Target: macrophage migration inhibitory factor from Patiria miniata.

Target sequence: MPLCDIQTNIDNGDISKEFVLQLGHIISHHTSGKASTVRVRAGVRMFMGAGPTSAPLMLIQLHGGFTDGDTNKQICEAIIQCSTKELGIREDRISLVFHYLPPTHVGWSGGRLVADVLPETRLRQLMGGADS

Starting minibinder sequence: GYEVDIYEKNGFVYARIKLSPNVSIVAMEDEDGPVHLLQFMVDEDEDEDEDERVYKVELLDKEFDSAEDFVAYIRENFQ

A model of the two together, with the target as the first chain:
């Protein structure tokens, strides 16, 4: 299961749910349809550039089986384009880092791995609460 | 039934289904038009730290032609 960790000096109210969904879609599209967790830390005091500036910036860290350079390039291009289009962040102020995290290193409730939990089961839990 | 809003933003069509005052599912049509897959997420209402949000984005292993078809599926199969 890919983990997407976002840190930005953009305020939380400016990070739309639609942007998060688009990121999840991009990741799922390039990782064979796996579910992803997206964590957003907004309003972070961050600086970038030779003379440090507080203009909008974003650090995006992806954890998963990101071992293919060509795939990573496609993900990077799609995420940067999405971020500039949706949030208005300049392309040169978006940093994207890939971290290898094998699927066997991500746990889920009940002693299962995240990759082993069916999306319909998760959806049923959201819609109905307790498993019935 | 659930409160549902189907809307367009930046060329994409979404369905928002409200489960409780603080929890919604948002599903997105594929950017290429009629889709066989919709993603959804859980809105978490957190009073702790407004600077941090955690989202779970799912690719549903079912094909739908539109956001409306996804909503119909939800209304038919969940209560």
């Amino acid at each position: 299961m890919p983990l997407c960790d976002i840190q930005t000096n953009i305020d939380n109210g400016d990070i739309s749910k639609e942007f998060v969904l688009q990121l999840g879609h991009i990741i799922s599209h390039h990782t064979s349809g796996k579910a992803s967790t997206v964590r957003v830390r907004a309003g972070v005091r961050m600086f970038m550039g030779a003379g440090p500036t507080s203009a909008p910036l974003m650090l995006i860290q992806l954890h998963g089986g990101f071992t293919d350079g060509d795939t990573n390039k496609q993900i990077c291009e799609a995420i940067i384009q999405c971020s500039t289009k949706e949030l208005g962040i300049r392309e040169d102020r978006i940093s994207l880092v890939f971290h290898y995290l094998p699927p066997t290193h991500v746990g889920w409730s009940g002693g299962r791995l995240v990759a082993d939990v069916l999306p319909e089961t998760r959806l049923r839990q959201l819609m109905g609460g307790a498993d019935s | 039934g659930y409160e549902v809003d189907i809307y367009e933003k930046n060329g994409f069509v979404y369905a928002r289904i409200k489960l409780s005052p603080n929890v919604s599912i948002v599903a997105m049509e594929d950017e290429d038009g009629p889709v066989h897959l919709l993603q959804f997420m859980v809105d978490e209402d957190e009073d702790e730290d407004e600077d941090e949000r955690v989202y779970k984005v799912e690719l549903l292993d079912k094909e739908f032609d539109s956001a409306e078809d996804f909503v119909a599926y939800i209304r038919e199969n969940f209560q």

All structures and effects on binding described here were computed predictions, not measurements.

## Trial 1: L37V+E58F

L37V+E58F gave a better predicted binder than the starting design and became the current lead. On binder strand 5, F58 kept the contacts of E58 with target A35 and R122 but gave up the salt bridge to R122. Neighboring L59 gained a backbone hydrogen bond with target K34, while binder K62 lost its salt bridge to target E120. Position 37 had no steady target contact before or after. Longer strand pairing may have outweighed the lost charge pairs, although neither mutation was tested alone.

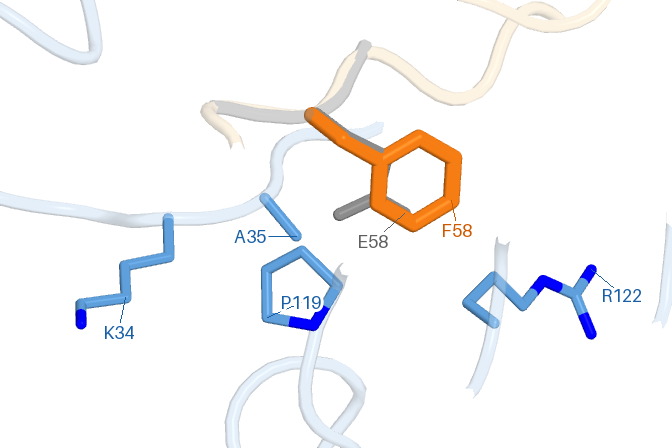
E58F is shown with target K34, A35, P119 and R122, with the old side chain gray, the new one orange and target residues blue. Dashes in these pictures mark polar contacts in a single prediction; only those that persist from model to model count as bonds in the text.

## Trial 2: I25A+L60I

I25A+L60I left predicted binding about the same, and the current lead was retained. Binder position 25, on strand 3, lost its marginal contact with target L123 and M127, and loop position 60 no longer met target P119 and E120. Binder F58 gained contacts with target L123, L126 and M127, which may have compensated.

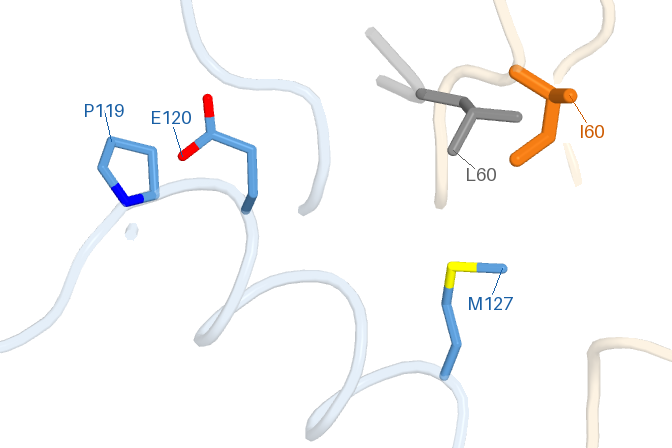
L60I is shown with target P119, E120 and M127.

## Trial 3: F12H+E52K

F12H+E52K was strongly disfavored by the calculation, and the variant could not be placed reliably. In the current lead, F12 on strand 2 lay against target Q22, while E52 on strand 5 contacted target R41 and formed a salt bridge with R39. Lysine would probably be repelled by these arginines, though F12H may also have contributed.

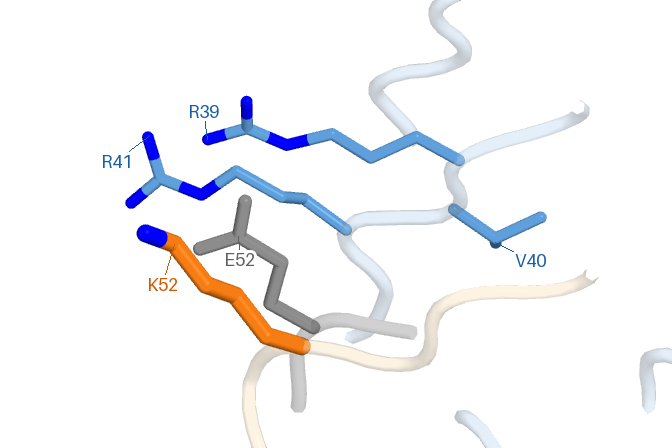
E52K is shown with target R39, V40 and R41.

## Trial 4: Q39D+Y55M

Q39D+Y55M produced a poorer predicted binder with an uncertain binding mode. Binder Q39, on strand 4, had made no steady target contact in the current lead. Y55, on strand 5, had rested against target V20 and V40 and paired its backbone with V38. Flexible methionine may have covered these valines less well than a ring.

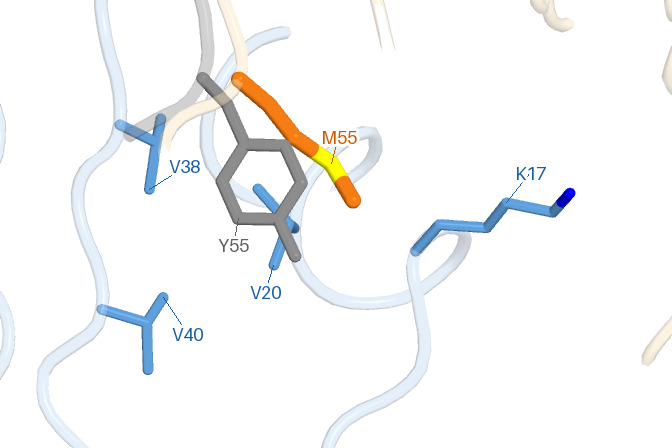
Y55M is shown with target K17, V20, V38 and V40.

## Trial 5: Y55F+F58L

The calculation disfavored Y55F+F58L and yielded no dependable complex. Binder position 55 kept its ring but lost the hydroxyl, while position 58 lost the ring that had met target A35 and R122. Either loss could have mattered, so a need for the hydroxyl was not established.

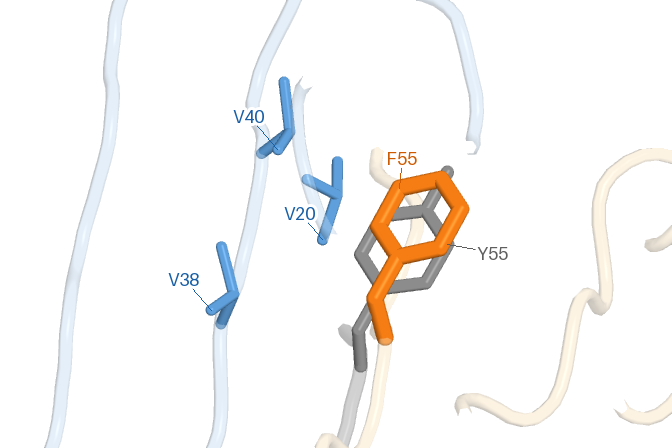
Y55F is shown with target V20, V38 and V40.

## Trial 6: Y14F+L59T

Y14F+L59T was a far better predicted binder and became the current lead. On binder strand 2, F14 lost the tyrosine's hydrogen bond to target Q22 but lay against E18, L21 and Q22. On strand 5, T59 preserved the backbone pairing with target K34 and added hydrogen bonds to S28 and the G33 backbone. A small hydroxyl-bearing side chain plausibly suited this polar spot better than leucine, although the mutations were not separated. Binder F58 also traded target R122 for the hydrophobic L123 and L126.

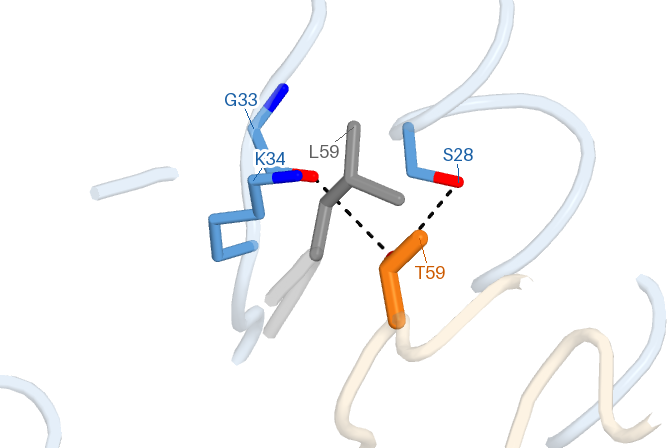
L59T is shown with target S28, G33 and K34.

## Trial 7: F14L+A27P

F14L+A27P was a far poorer predicted binder than the new lead and had no reliable placement. Leucine removed the binder ring that had covered target E18, L21 and Q22. Binder A27 had only grazed target L21, but proline lacks a backbone amide hydrogen and may have disrupted strand 3.

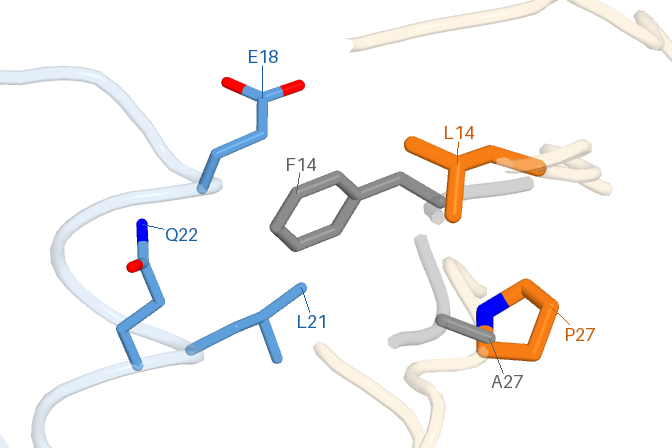
F14L+A27P, laid onto the earlier design's pose, is shown with target E18, L21 and Q22.

## Trial 8: Y55I+F58T

The calculation strongly disfavored Y55I+F58T, leaving the binding mode unresolved. In the current lead, Y55 contacted target K17, V20, V38 and V40, and F58 contacted target A35, L123, L126 and M127. Shorter, β-branched side chains probably could not span these largely hydrophobic patches.

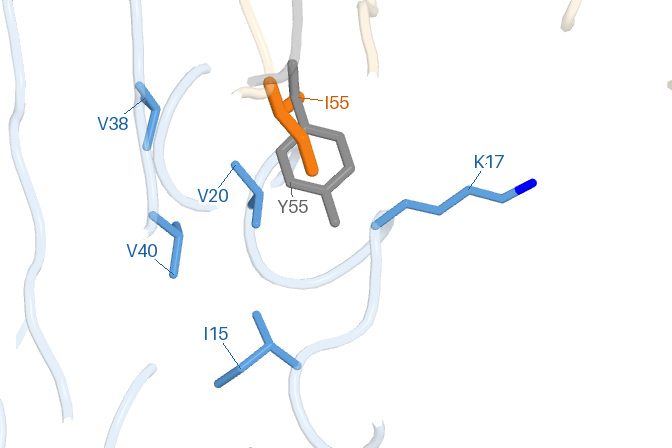
Y55I is shown with target I15, K17, V20, V38 and V40.

## Trial 9: M41F+E50H

M41F+E50H gave a much poorer predicted binder. On binder strand 4, M41 had reached target K17, V20 and L21, whereas F41 missed V20, suggesting that a rigid ring fitted less well than a flexible chain. Binder loop residue 50 lost its backbone hydrogen bond to target N12 and only brushed that residue. A new salt bridge between binder E46 and target K17 evidently did not compensate.

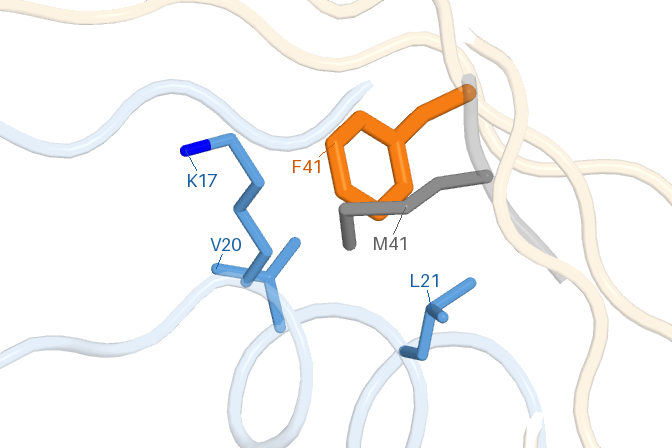
M41F is shown with target K17, V20 and L21.

## Trial 10: F14N+K56R

F14N+K56R was heavily disfavored by the calculation, and no trustworthy complex emerged. Small, polar asparagine was unlikely to replace the binder ring against target E18, L21 and Q22. K56R kept the charge of a strand 5 residue that had contacted target L126, but introduced a bulkier tip.

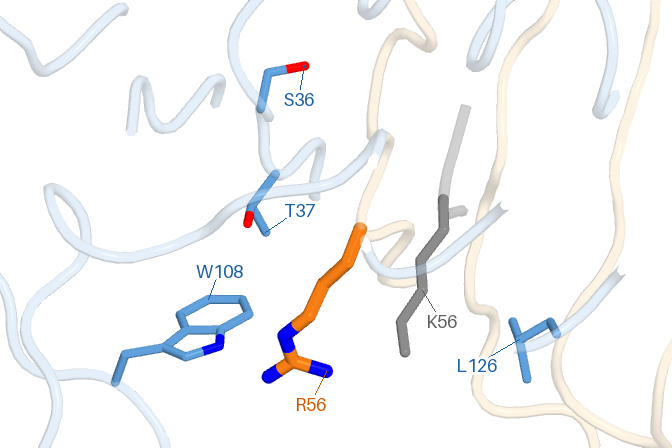
K56R is shown with target S36, T37, W108 and L126.

## Trial 11: M28H+K56R

M28H+K56R was also a far poorer predicted binder, with uncertain placement. Binder M28, on strand 3, had lain along target helix residues L21, Q22 and H25, where a more polar, less flexible histidine may have fitted badly. Because K56R was shared with the previous trial, it could instead have driven both losses.

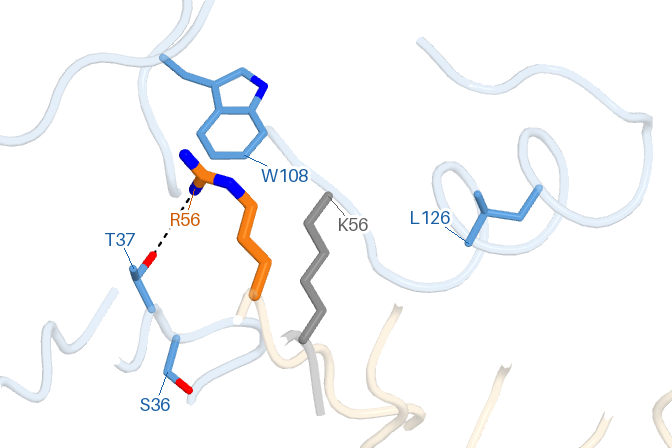
K56R is shown near target S36, T37, W108 and L126.

## Trial 12: R53F+K56G

The calculation strongly disfavored R53F+K56G and gave no dependable pose. Binder R53, on strand 5, had contacted target N12 and paired its backbone with V40, while sitting near the like-charged K17. Any relief of that repulsion was apparently outweighed, perhaps because glycine loosened the strand and removed the side chain facing target L126.

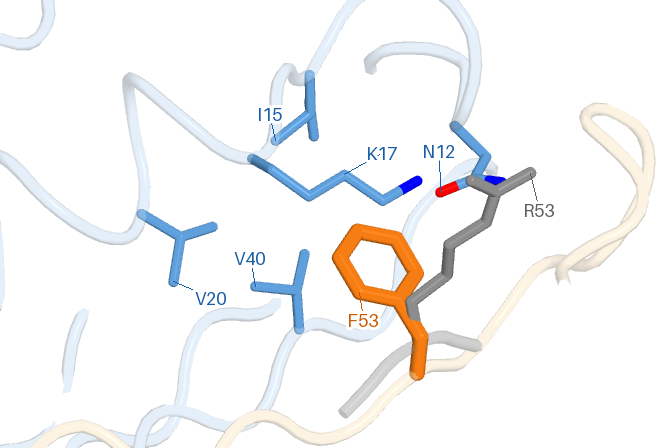
R53F is shown with target N12, I15, K17, V20 and V40.

## Trial 13: E52D+V54T

E52D+V54T yielded a far poorer predicted binder with a shifted pose. On binder strand 5, D52 kept the salt bridge to target R39, but T54 only skimmed target T37, V38 and R39, where valine had sat against R39. Binder M41 also lost target K17 and V20. Preserving charge and approximate shape was not enough, suggesting that reach at 52, nonpolar character at 54, or both mattered.

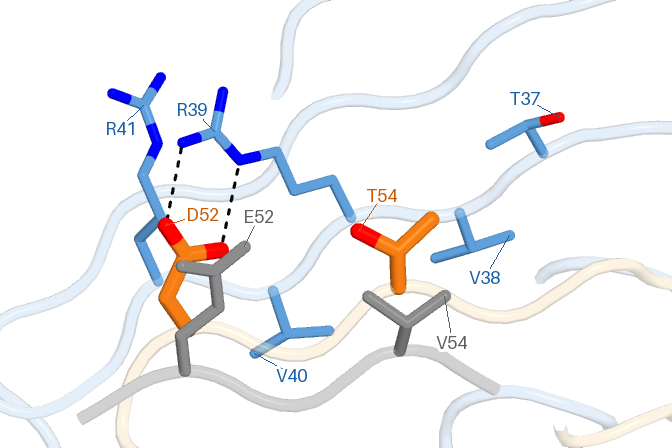
E52D+V54T is shown with target T37, V38, R39, V40 and R41.

## Trial 14: K9T+N10S

K9T+N10S was disfavored by the calculation. On binder strand 1, the shorter T9 still met target E18 but lost the hydrogen bond to S16. Loop residue S10 preserved the hydrogen bond to target E86. Farther away, binder F58 lost target L123, L126 and M127, so the penalty may have been partly indirect.

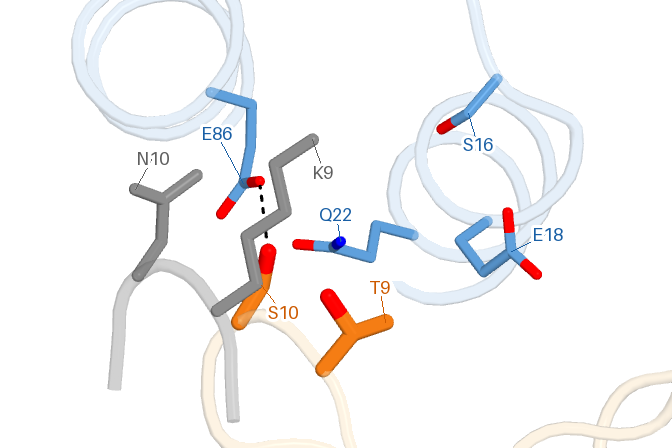
K9T+N10S is shown with target S16, E18, Q22 and E86.

## Trial 15: Y55R+F78Q

Y55R+F78Q was a much poorer predicted binder and could not be positioned with confidence. Arginine introduced a charge where binder Y55 had covered target V20, V38 and V40, and glutamine replaced the binder loop's ring against target M127. Both mutations probably sacrificed hydrophobic contact.

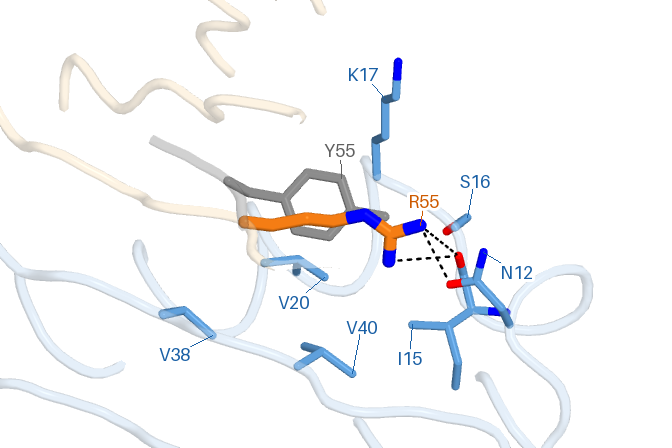
Y55R is shown with target N12, I15, S16, K17, V20, V38 and V40.

## Trial 16: M41R+Y55H

The calculation heavily disfavored M41R+Y55H, and the complex was uncertain. Binder M41 and Y55 had both contacted target K17 and V20. Arginine would bring positive charge close to that lysine, while histidine would offer the target valines a smaller, more polar ring.

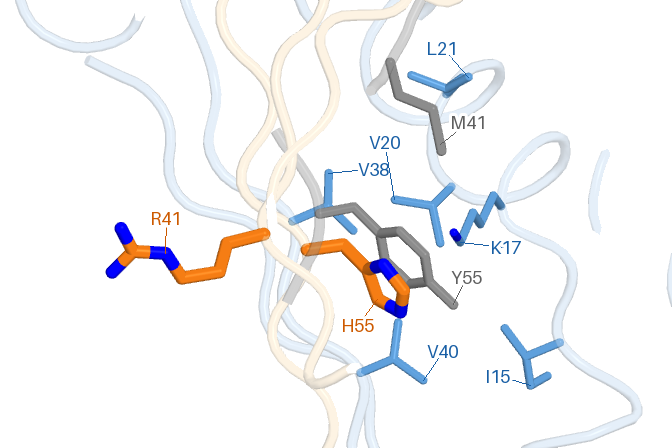
M41R+Y55H is shown with target I15, K17, V20, L21, V38 and V40.

## Trial 17: E29Y+E31D

E29Y+E31D was favored by the calculation and became the current lead. Neither binder position 29, on strand 3, nor loop position 31 made steady target contact before or after mutation. The contacts did not explain the gain.

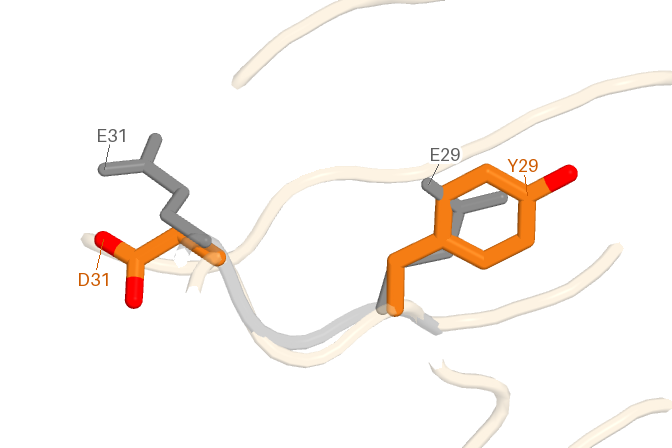
E29Y+E31D is shown with no target residue close enough to be drawn.

## Final design

The best design came from trial 17 and carried Y14F+E29Y+E31D+L37V+E58F+L59T. It was a far better predicted binder than the start, with a confidently modelled interface.

Final sequence: GYEVDIYEKNGFVFARIKLSPNVSIVAMYDDDGPVHVLQFMVDEDEDEDEDERVYKVFTLDKEFDSAEDFVAYIRENFQ

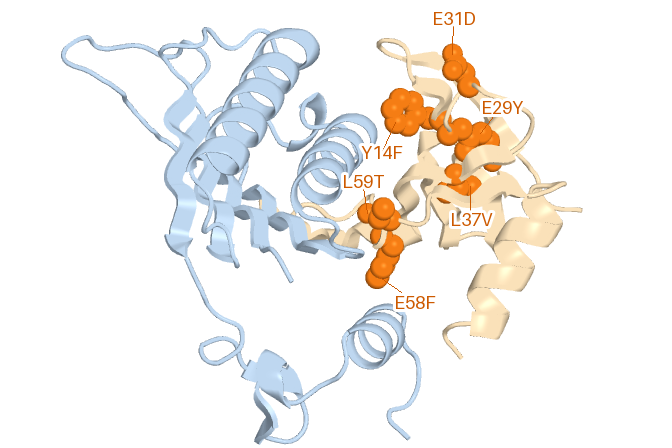
The final complex is shown with the target pale blue, the binder pale orange and side chains that differ from the start as orange spheres.

Because mutations came in pairs, preferences at single positions remained inferences. The predictions favored a binder strand that extended the target's sheet, with the backbones of binder residues 51, 53, 55, 57 and 59 bonded to target A42, V40, V38, S36 and K34, respectively. Along it, they favored glutamate at 52 and valine at 54 beside target R39, tyrosine at 55 over target V20 and V40, phenylalanine at 58 against target A35, L123, L126 and M127, and threonine at 59 bonded to target S28.

Against the target helix from K17 to H25, the favored binder presented phenylalanines at 12 and 14 and flexible methionines at 28 and 41. Binder K9 and N10 supplied polar contacts to target E86, while I74 and F78 covered target M127.

The predictions disfavored variants that replaced binder Y55 or K56, removed the rings at 14 or 58, made the hydrophobic contacts polar, or shortened the side chains at 9 or 52. They also argued against a rigid ring at 41, positive charge facing target K17 or R39, and proline or glycine within the binder's interface strands.